# Changing an antibody Fv against Cas2, design by design

The target was the CRISPR-associated endoribonuclease Cas2 from Actinomycetes: MADDPMWCLVMFDLPVETKKQRREATRFRHDLLDWGFSMVQFSVYVKYWPTGGQDHATLRAIKTHLPEGGQVRMLALTDRQWATGLRFENAKPRKEAGSPEQLMIF

The starting antibody Fv was: VH: EVQLVQSGAEVKKPGESLKISCKGSGYPSPVVLYGWVRQMPGKGLEWMGVIIPVIDDTRYSPSFQGQVTISADKSISTAYLQWSSLKASDTAMYYCARWVIEVDSSGKYILKEVWGKGTTVTVSS VL: QSVLTQPPSASGTPGQRVTISCSGSSSNIGEFEVYWYQQLPGTAPKLFIYRNNERSSGVPDRFSGSKSGTSASLAISGLRSEDEADYYCAAADASSKTNVFGTGTKVTVL

A model of the two together, with the target as the first chain:
Amino acid sequence: MADDPMWCLVMFDLPVETKKQRREATRFRHDLLDWGFSMVQFSVYVKYWPTGGQDHATLRAIKTHLPEGGQVRMLALTDRQWATGLRFENAKPRKEAGSPEQLMIF
Amino acid sequence: EVQLVQSGAEVKKPGESLKISCKGSGYPSPVVLYGWVRQMPGKGLEWMGVIIPVIDDTRYSPSFQGQVTISADKSISTAYLQWSSLKASDTAMYYCARWVIEVDSSGKYILKEVWGKGTTVTVSS
Amino acid sequence: QSVLTQPPSASGTPGQRVTISCSGSSSNIGEFEVYWYQQLPGTAPKLFIYRNNERSSGVPDRFSGSKSGTSASLAISGLRSEDEADYYCAAADASSKTNVFGTGTKVTVL
């Protein structure tokens, strides 16, 4: 009954020119850690579900806590898609947060 | 266990081009990113940049932006570091590192950091 | 240039505790997790500590990390001759939008 294993990559470039922007960027990073992501590189976070299953609560939490401005990209892939070298299409920017963002969901 | 094999030592002259490589074992573990680190003779470690191969996204440390090219070929599990025109100041040891997802016997995953043994580059006239 | 500052050297006799400091800023250690690397002579760096205080697999429990404010520390208790190496802290840095290494500390066992 388990789905294929999957992983989620969250990558971002957030504005940090104002104190408010820095606080929001910091909160977003901490939220990702609280949601079980690991930082691999500055502004590059990954979470893996080895037994499969969709973590809709985590994905929804990310979408509802996006900081204003900048870009946030989220990519969710199965191990099979990762291993085959799938090419990803750019998602349309989201306008509601005042800046474009990209999202691809499986 | 996952291994990284870096290409052999290079002796070059200023102005020459160079492309060095870092190849994984072809093990089926998902590769998250590759990174490159420079260590000049007798000096510390310097972060050069990274590539996220699944989306071909490359990020450089500021002092290396425009100085080198980082690339990857997923089909052969290989990352590259490339100069179009070498300088004497490029003389250094160059390490690659790779972050890989491994699943343990209990079904949990870890991000495993694996380093190559380094490639010595010598640039002299 | 964003650099994490470490003492250039530290020493102790076998069995002693050696502590290595790593001084940063609010843009790096103050914001991000600290990593520690050991580099034995002539070898690649090896990750010893991640997420401030978590030991990598196979790292003895006599190695411990900590972080307070904009500074971090690596402690080696029960110092052994095999611990003689260079040690580097590392963290992400928001101002340069990259990772940065510390200046490195050579540990000598007397």

The site centred on the target's strands and neighbouring loops. The heavy chain covered a largely hydrophobic surface including target W7, M11, V40, V44 and W82, while the light chain surrounded target F42 and reached target D13 and R29. Residues are numbered sequentially along each chain, without an antibody numbering scheme. All structures and shifts in binding were computed, and none was measured.

## 1. Heavy-chain position 52

In predicted binding, the variant with I to D at heavy-chain position 52 fell far short of the starting design. The isoleucine had rested against target V44, and the variant could not be placed reliably. A charged carboxylate probably suited this nonpolar spot poorly, and the change was dropped.

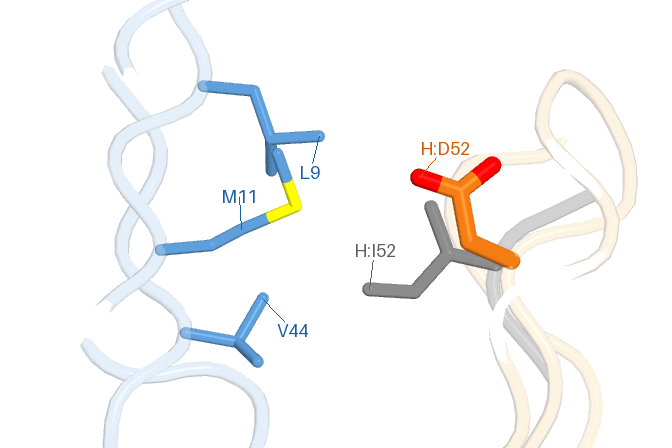
I to D at heavy-chain position 52 on the earlier pose, with the old side chain gray, the new one orange and target L9, M11 and V44 blue. The close-ups each come from a single predicted structure, whose polar contacts are dashed; the text follows the consensus of the predictions, so the two can differ.

## 2. Heavy-chain position 50

With V to I at heavy-chain position 50, the antibody was predicted to bind better. Valine had leaned on target Q41, whereas isoleucine only grazed target Q41 and V44. The pose shifted, bringing heavy-chain L33, W47 and V54 against target V44, Q41 and L75, respectively, while light-chain A94 eased away from target F42. The benefit may have come from this resettling. The design became the running best.

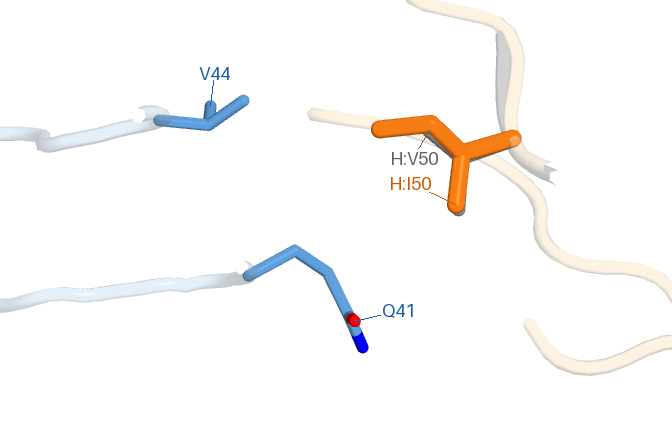
V to I at heavy-chain position 50, overlaid on the new pose beside target Q41 and V44.

## 3. Heavy-chain positions 59 and 107

Placing R to W at heavy-chain position 59 and G to L at position 107 in the running best shifted predicted binding sharply for the worse. Arginine had hydrogen-bonded to target S43 and the backbone of target F12. In a shifted pose, tryptophan lay against target Q41 and F42, and leucine met target T51. The added bulk apparently did not repay the lost bonds, though neither change was tested alone. Both were dropped.

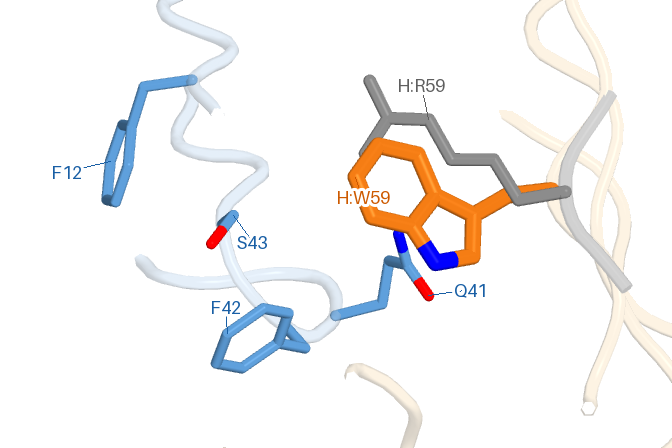
R to W at heavy-chain position 59, overlaid on the new pose with target F12, Q41, F42 and S43.

## 4. Heavy-chain position 109

The antibody was modified by Y to V at heavy-chain position 109, and its computed affinity held about steady. Tyrosine had pressed against target Y48, while valine merely brushed target W7, S38, V46 and Y48. The aromatic ring seemed dispensable, but the change was not carried forward.

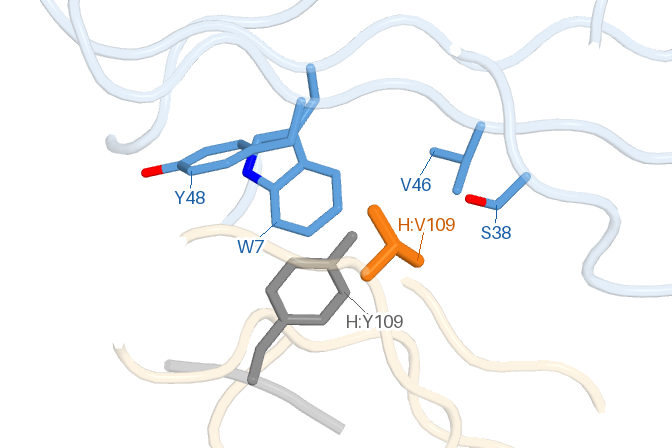
Y to V at heavy-chain position 109, overlaid on the new pose near target W7, S38, V46 and Y48.

## 5. Light-chain position 94

The next change was A to M at light-chain position 94. The modelled grip stayed much as it was. Alanine had only skimmed the surface, and methionine reached target V16 and R22. However, heavy-chain V32, W99 and L111 lost their hold on target V40, perhaps cancelling any gain. Alanine was retained.

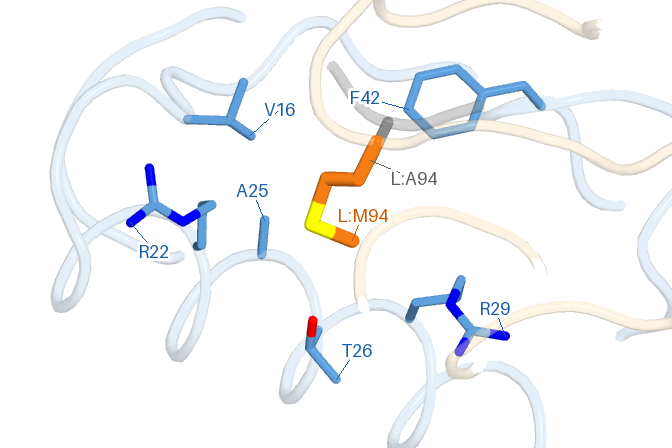
A to M at light-chain position 94, near target V16, R22, R29 and F42.

## 6. Heavy-chain position 55

The variant with I to E at heavy-chain position 55 underperformed the running best in predicted binding. Isoleucine had touched target M11 and L103. Glutamate lay against target M11 and L75 and formed a salt bridge with target R73, but the pose moved and light-chain N99 lost its hydrogen bond to the target F42 backbone. A new salt bridge may not repay disruption elsewhere, and the change was set aside.

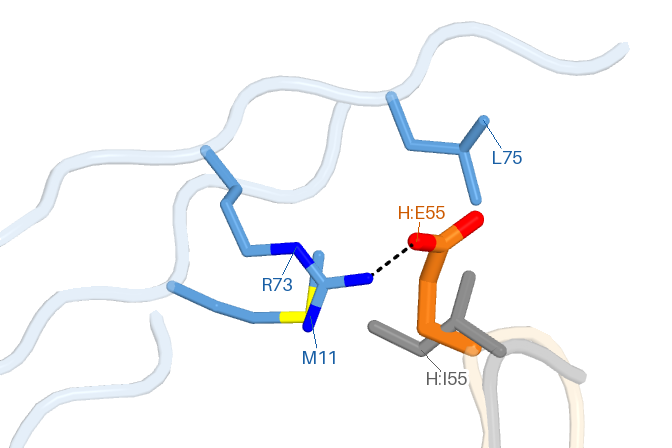
I to E at heavy-chain position 55, overlaid on the new pose with target M11, R73 and L75.

## 7. Heavy-chain position 28, light-chain positions 32 and 93

With P to Y at heavy-chain position 28, F to L at light-chain position 32 and D to E at light-chain position 93, predicted binding ended up far worse. Of the original residues, only the phenylalanine had made substantial contact, nestling among target R29, M39 and F42. Losing its ring was a plausible cause, but the changes came together and gave no dependable pose. None was kept.

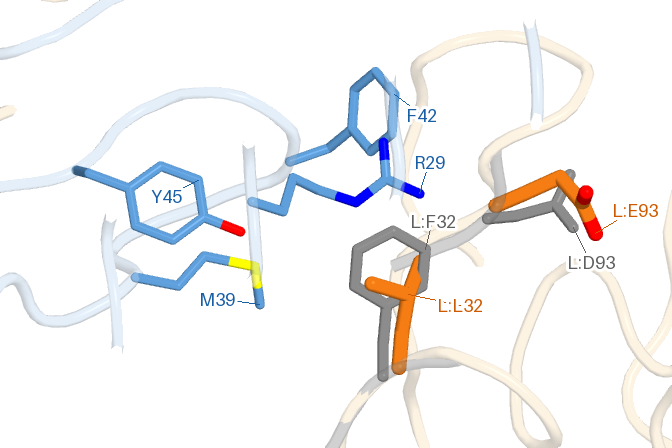
F to L at light-chain position 32 and D to E at position 93 on the earlier pose, with target R29, M39, F42 and Y45.

## 8. Heavy-chain positions 26 and 99

Introducing G to R at heavy-chain position 26 and W to Q at position 99 shifted computed binding unfavorably. Position 26 made no lasting contact in either form. Tryptophan had covered target V40 and Q41, whereas glutamine offered a hydrogen bond to target Q41, possibly a poor exchange for a broad ring. The pair was discarded.

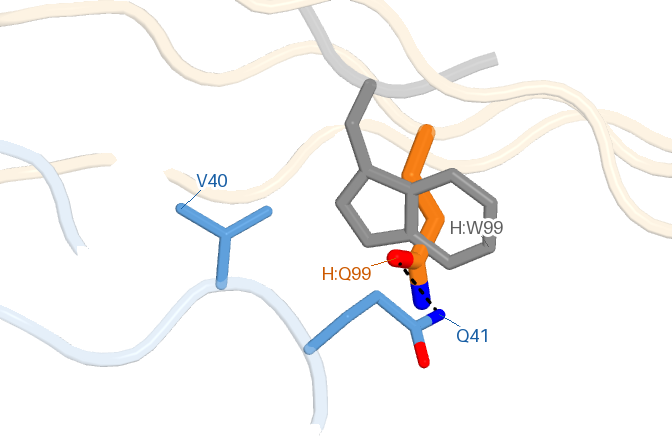
W to Q at heavy-chain position 99, beside target V40 and Q41.

## 9. Light-chain positions 32 and 99

The antibody received F to D at light-chain position 32 and N to S at position 99, and its predicted affinity fell steeply. Phenylalanine had sat against target R29, M39 and F42, and asparagine had hydrogen-bonded to target Q41 and the F42 backbone. No trustworthy pose emerged, so any loss of these interactions could only be inferred. The running best stood.

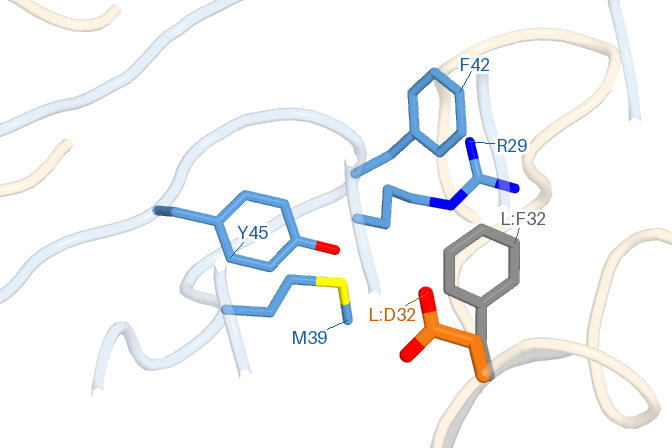
F to D at light-chain position 32 on the earlier pose, with target R29, M39, F42 and Y45.

## 10. Light-chain position 97

The antibody was altered by K to V at light-chain position 97. Its modelled grip loosened greatly. Lysine had formed a salt bridge with target D13, hydrogen-bonded to the target L14 backbone and lain along target F42. Valine preserved only the F42 contact, suggesting that the charged tip mattered. Lysine stayed.

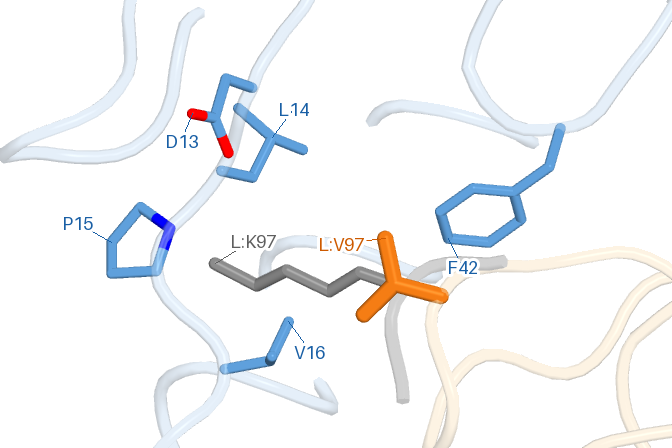
K to V at light-chain position 97, near target D13, L14 and F42.

## 11. Heavy-chain positions 33 and 54

The design with L to K at heavy-chain position 33 and V to L at position 54 trailed far behind the running best in predicted binding. Heavy-chain L33 had contacted target V40, Q41 and V44, and heavy-chain V54 had met target L75 and W82. A buried charge or crowding might have been responsible, but the variant's pose was too uncertain to tell. Both changes were dropped.

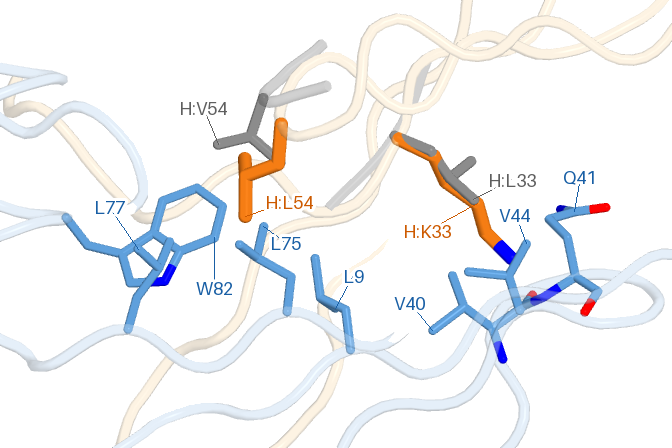
L to K at heavy-chain position 33 and V to L at position 54 on the earlier pose, with target V40, Q41, V44, L75 and W82.

## 12. Light-chain position 97

With K to R at light-chain position 97, the antibody was expected to bind worse. Arginine kept the salt bridge to target D13 and the contact with target F42, but lacked the bond to the target L14 backbone, and the pose shifted. The setback was milder than with valine, suggesting that both charge and tip shape counted. Lysine again stayed.

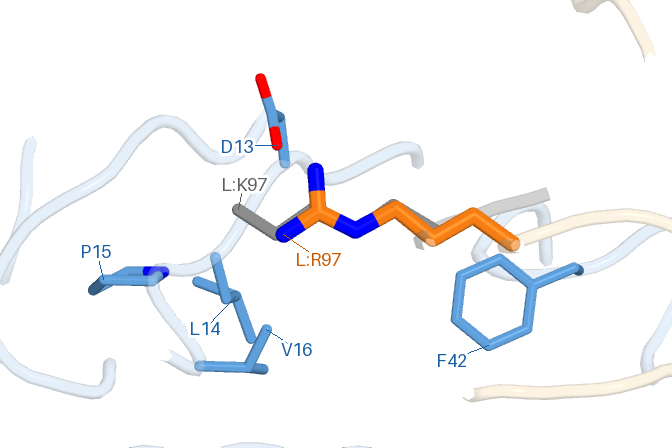
K to R at light-chain position 97, near target D13, L14 and F42.

## 13. Heavy-chain positions 99 and 101

Placed in the running best, W to L at heavy-chain position 99 and I to T at position 101 moved predicted binding strongly downward. Leucine held on to target V40 but lost target Q41, while threonine, like isoleucine, touched target W7. The pose changed, drawing heavy-chain L33 off target V40 and Q41. Losing the tryptophan was again a suspect, though never isolated. Neither change was kept.

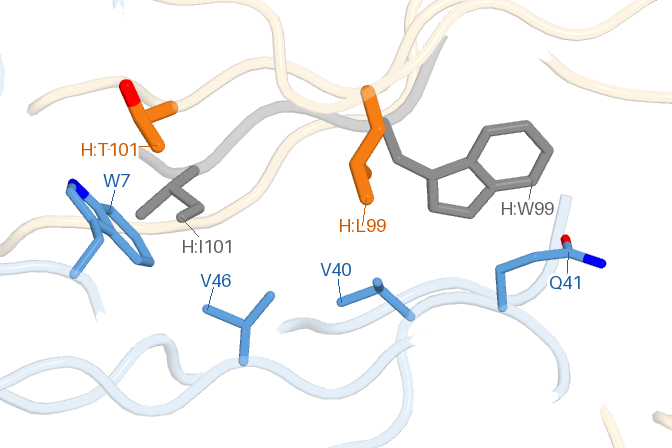
W to L at heavy-chain position 99 and I to T at position 101, with target W7, V40, Q41 and V46.

## 14. Heavy-chain positions 52 and 57

The antibody was modified by I to V at heavy-chain position 52 and D to E at position 57, and its computed affinity rose. Valine kept isoleucine's contacts with target M11 and V44 and added target L9. Glutamate preserved aspartate's salt bridge to target R73, and its longer chain also settled against target M11 and R73. Together they seemed to refine the fit while conserving the chemistry. This design became the running best.

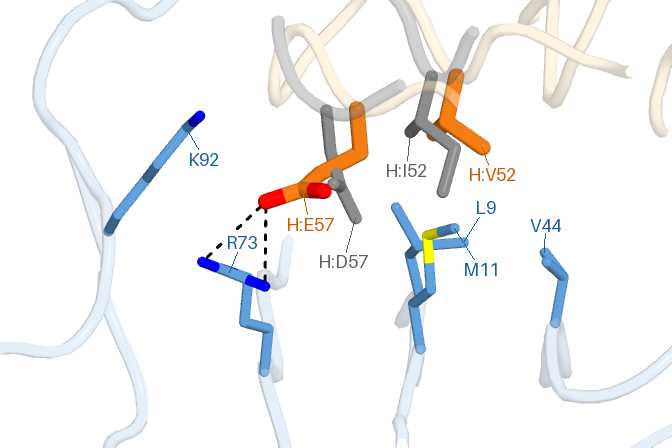
I to V at heavy-chain position 52 and D to E at position 57, with target L9, M11, V44 and R73.

## 15. Heavy-chain positions 29, 101 and 109

The heavy chain was altered by S to A at position 29, I to A at position 101 and Y to V at position 109. The predicted grip tightened. Position 29, previously without stable contact, grazed target A83. Heavy-chain A101 still touched target W7 and now also met target W82, hydrogen-bonding to it through the alanine backbone. Position 109 traded target Y48 for W7. Smaller side chains may have allowed a closer approach, but no single change could be credited. All three were kept.

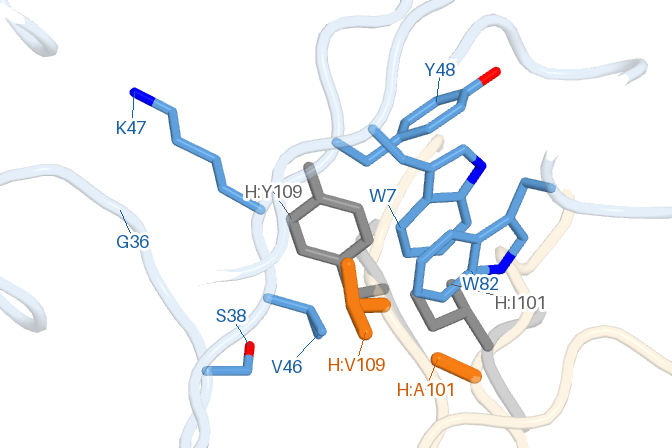
I to A at heavy-chain position 101 and Y to V at position 109, with target W7, Y48 and W82.

## What the predictions favored

Design 15 was the overall best and was predicted to bind far better than the start. It combined the heavy-chain changes of designs 2, 14 and 15 with the original light chain: VH: EVQLVQSGAEVKKPGESLKISCKGSGYPAPVVLYGWVRQMPGKGLEWMGIIVPVIDETRYSPSFQGQVTISADKSISTAYLQWSSLKASDTAMYYCARWVAEVDSSGKVILKEVWGKGTTVTVSS VL: QSVLTQPPSASGTPGQRVTISCSGSSSNIGEFEVYWYQQLPGTAPKLFIYRNNERSSGVPDRFSGSKSGTSASLAISGLRSEDEADYYCAAADASSKTNVFGTGTKVTVL

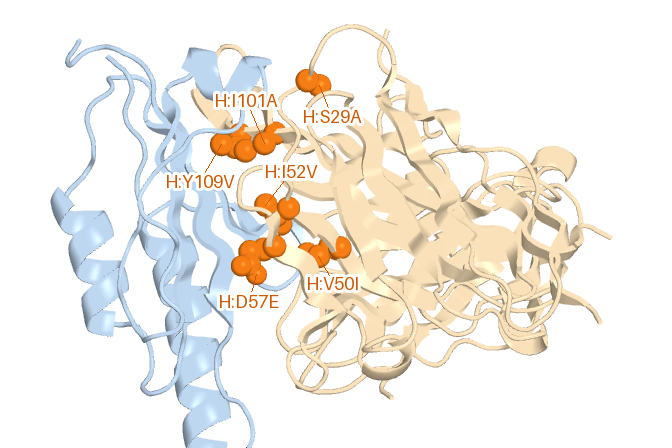
The final complex, with the target pale blue, the antibody pale orange and side chains that differ from the start as orange spheres.

Over the target's strands, the predictions favored aliphatic side chains at heavy-chain positions 33, 50, 52, 54 and 55, with heavy-chain W99 covering target V40 and Q41. Near target W7 and W82, they favored smaller residues at heavy-chain positions 29, 101 and 109, taken as a group. Around target F42, they favored keeping the ring of light-chain F32.

The preferred polar residues had specific partners: light-chain K97 with target D13 and the L14 backbone, light-chain N99 with target Q41, heavy-chain E57 with target R73, and heavy-chain R59 with target S43 and the F12 backbone. Of these, only the lysine was tested alone.

The predictions argued against putting charges at the hydrophobic positions or replacing that lysine. Less certainly, because the changes came in groups, they also disfavored giving up heavy-chain R59, heavy-chain W99 or light-chain F32.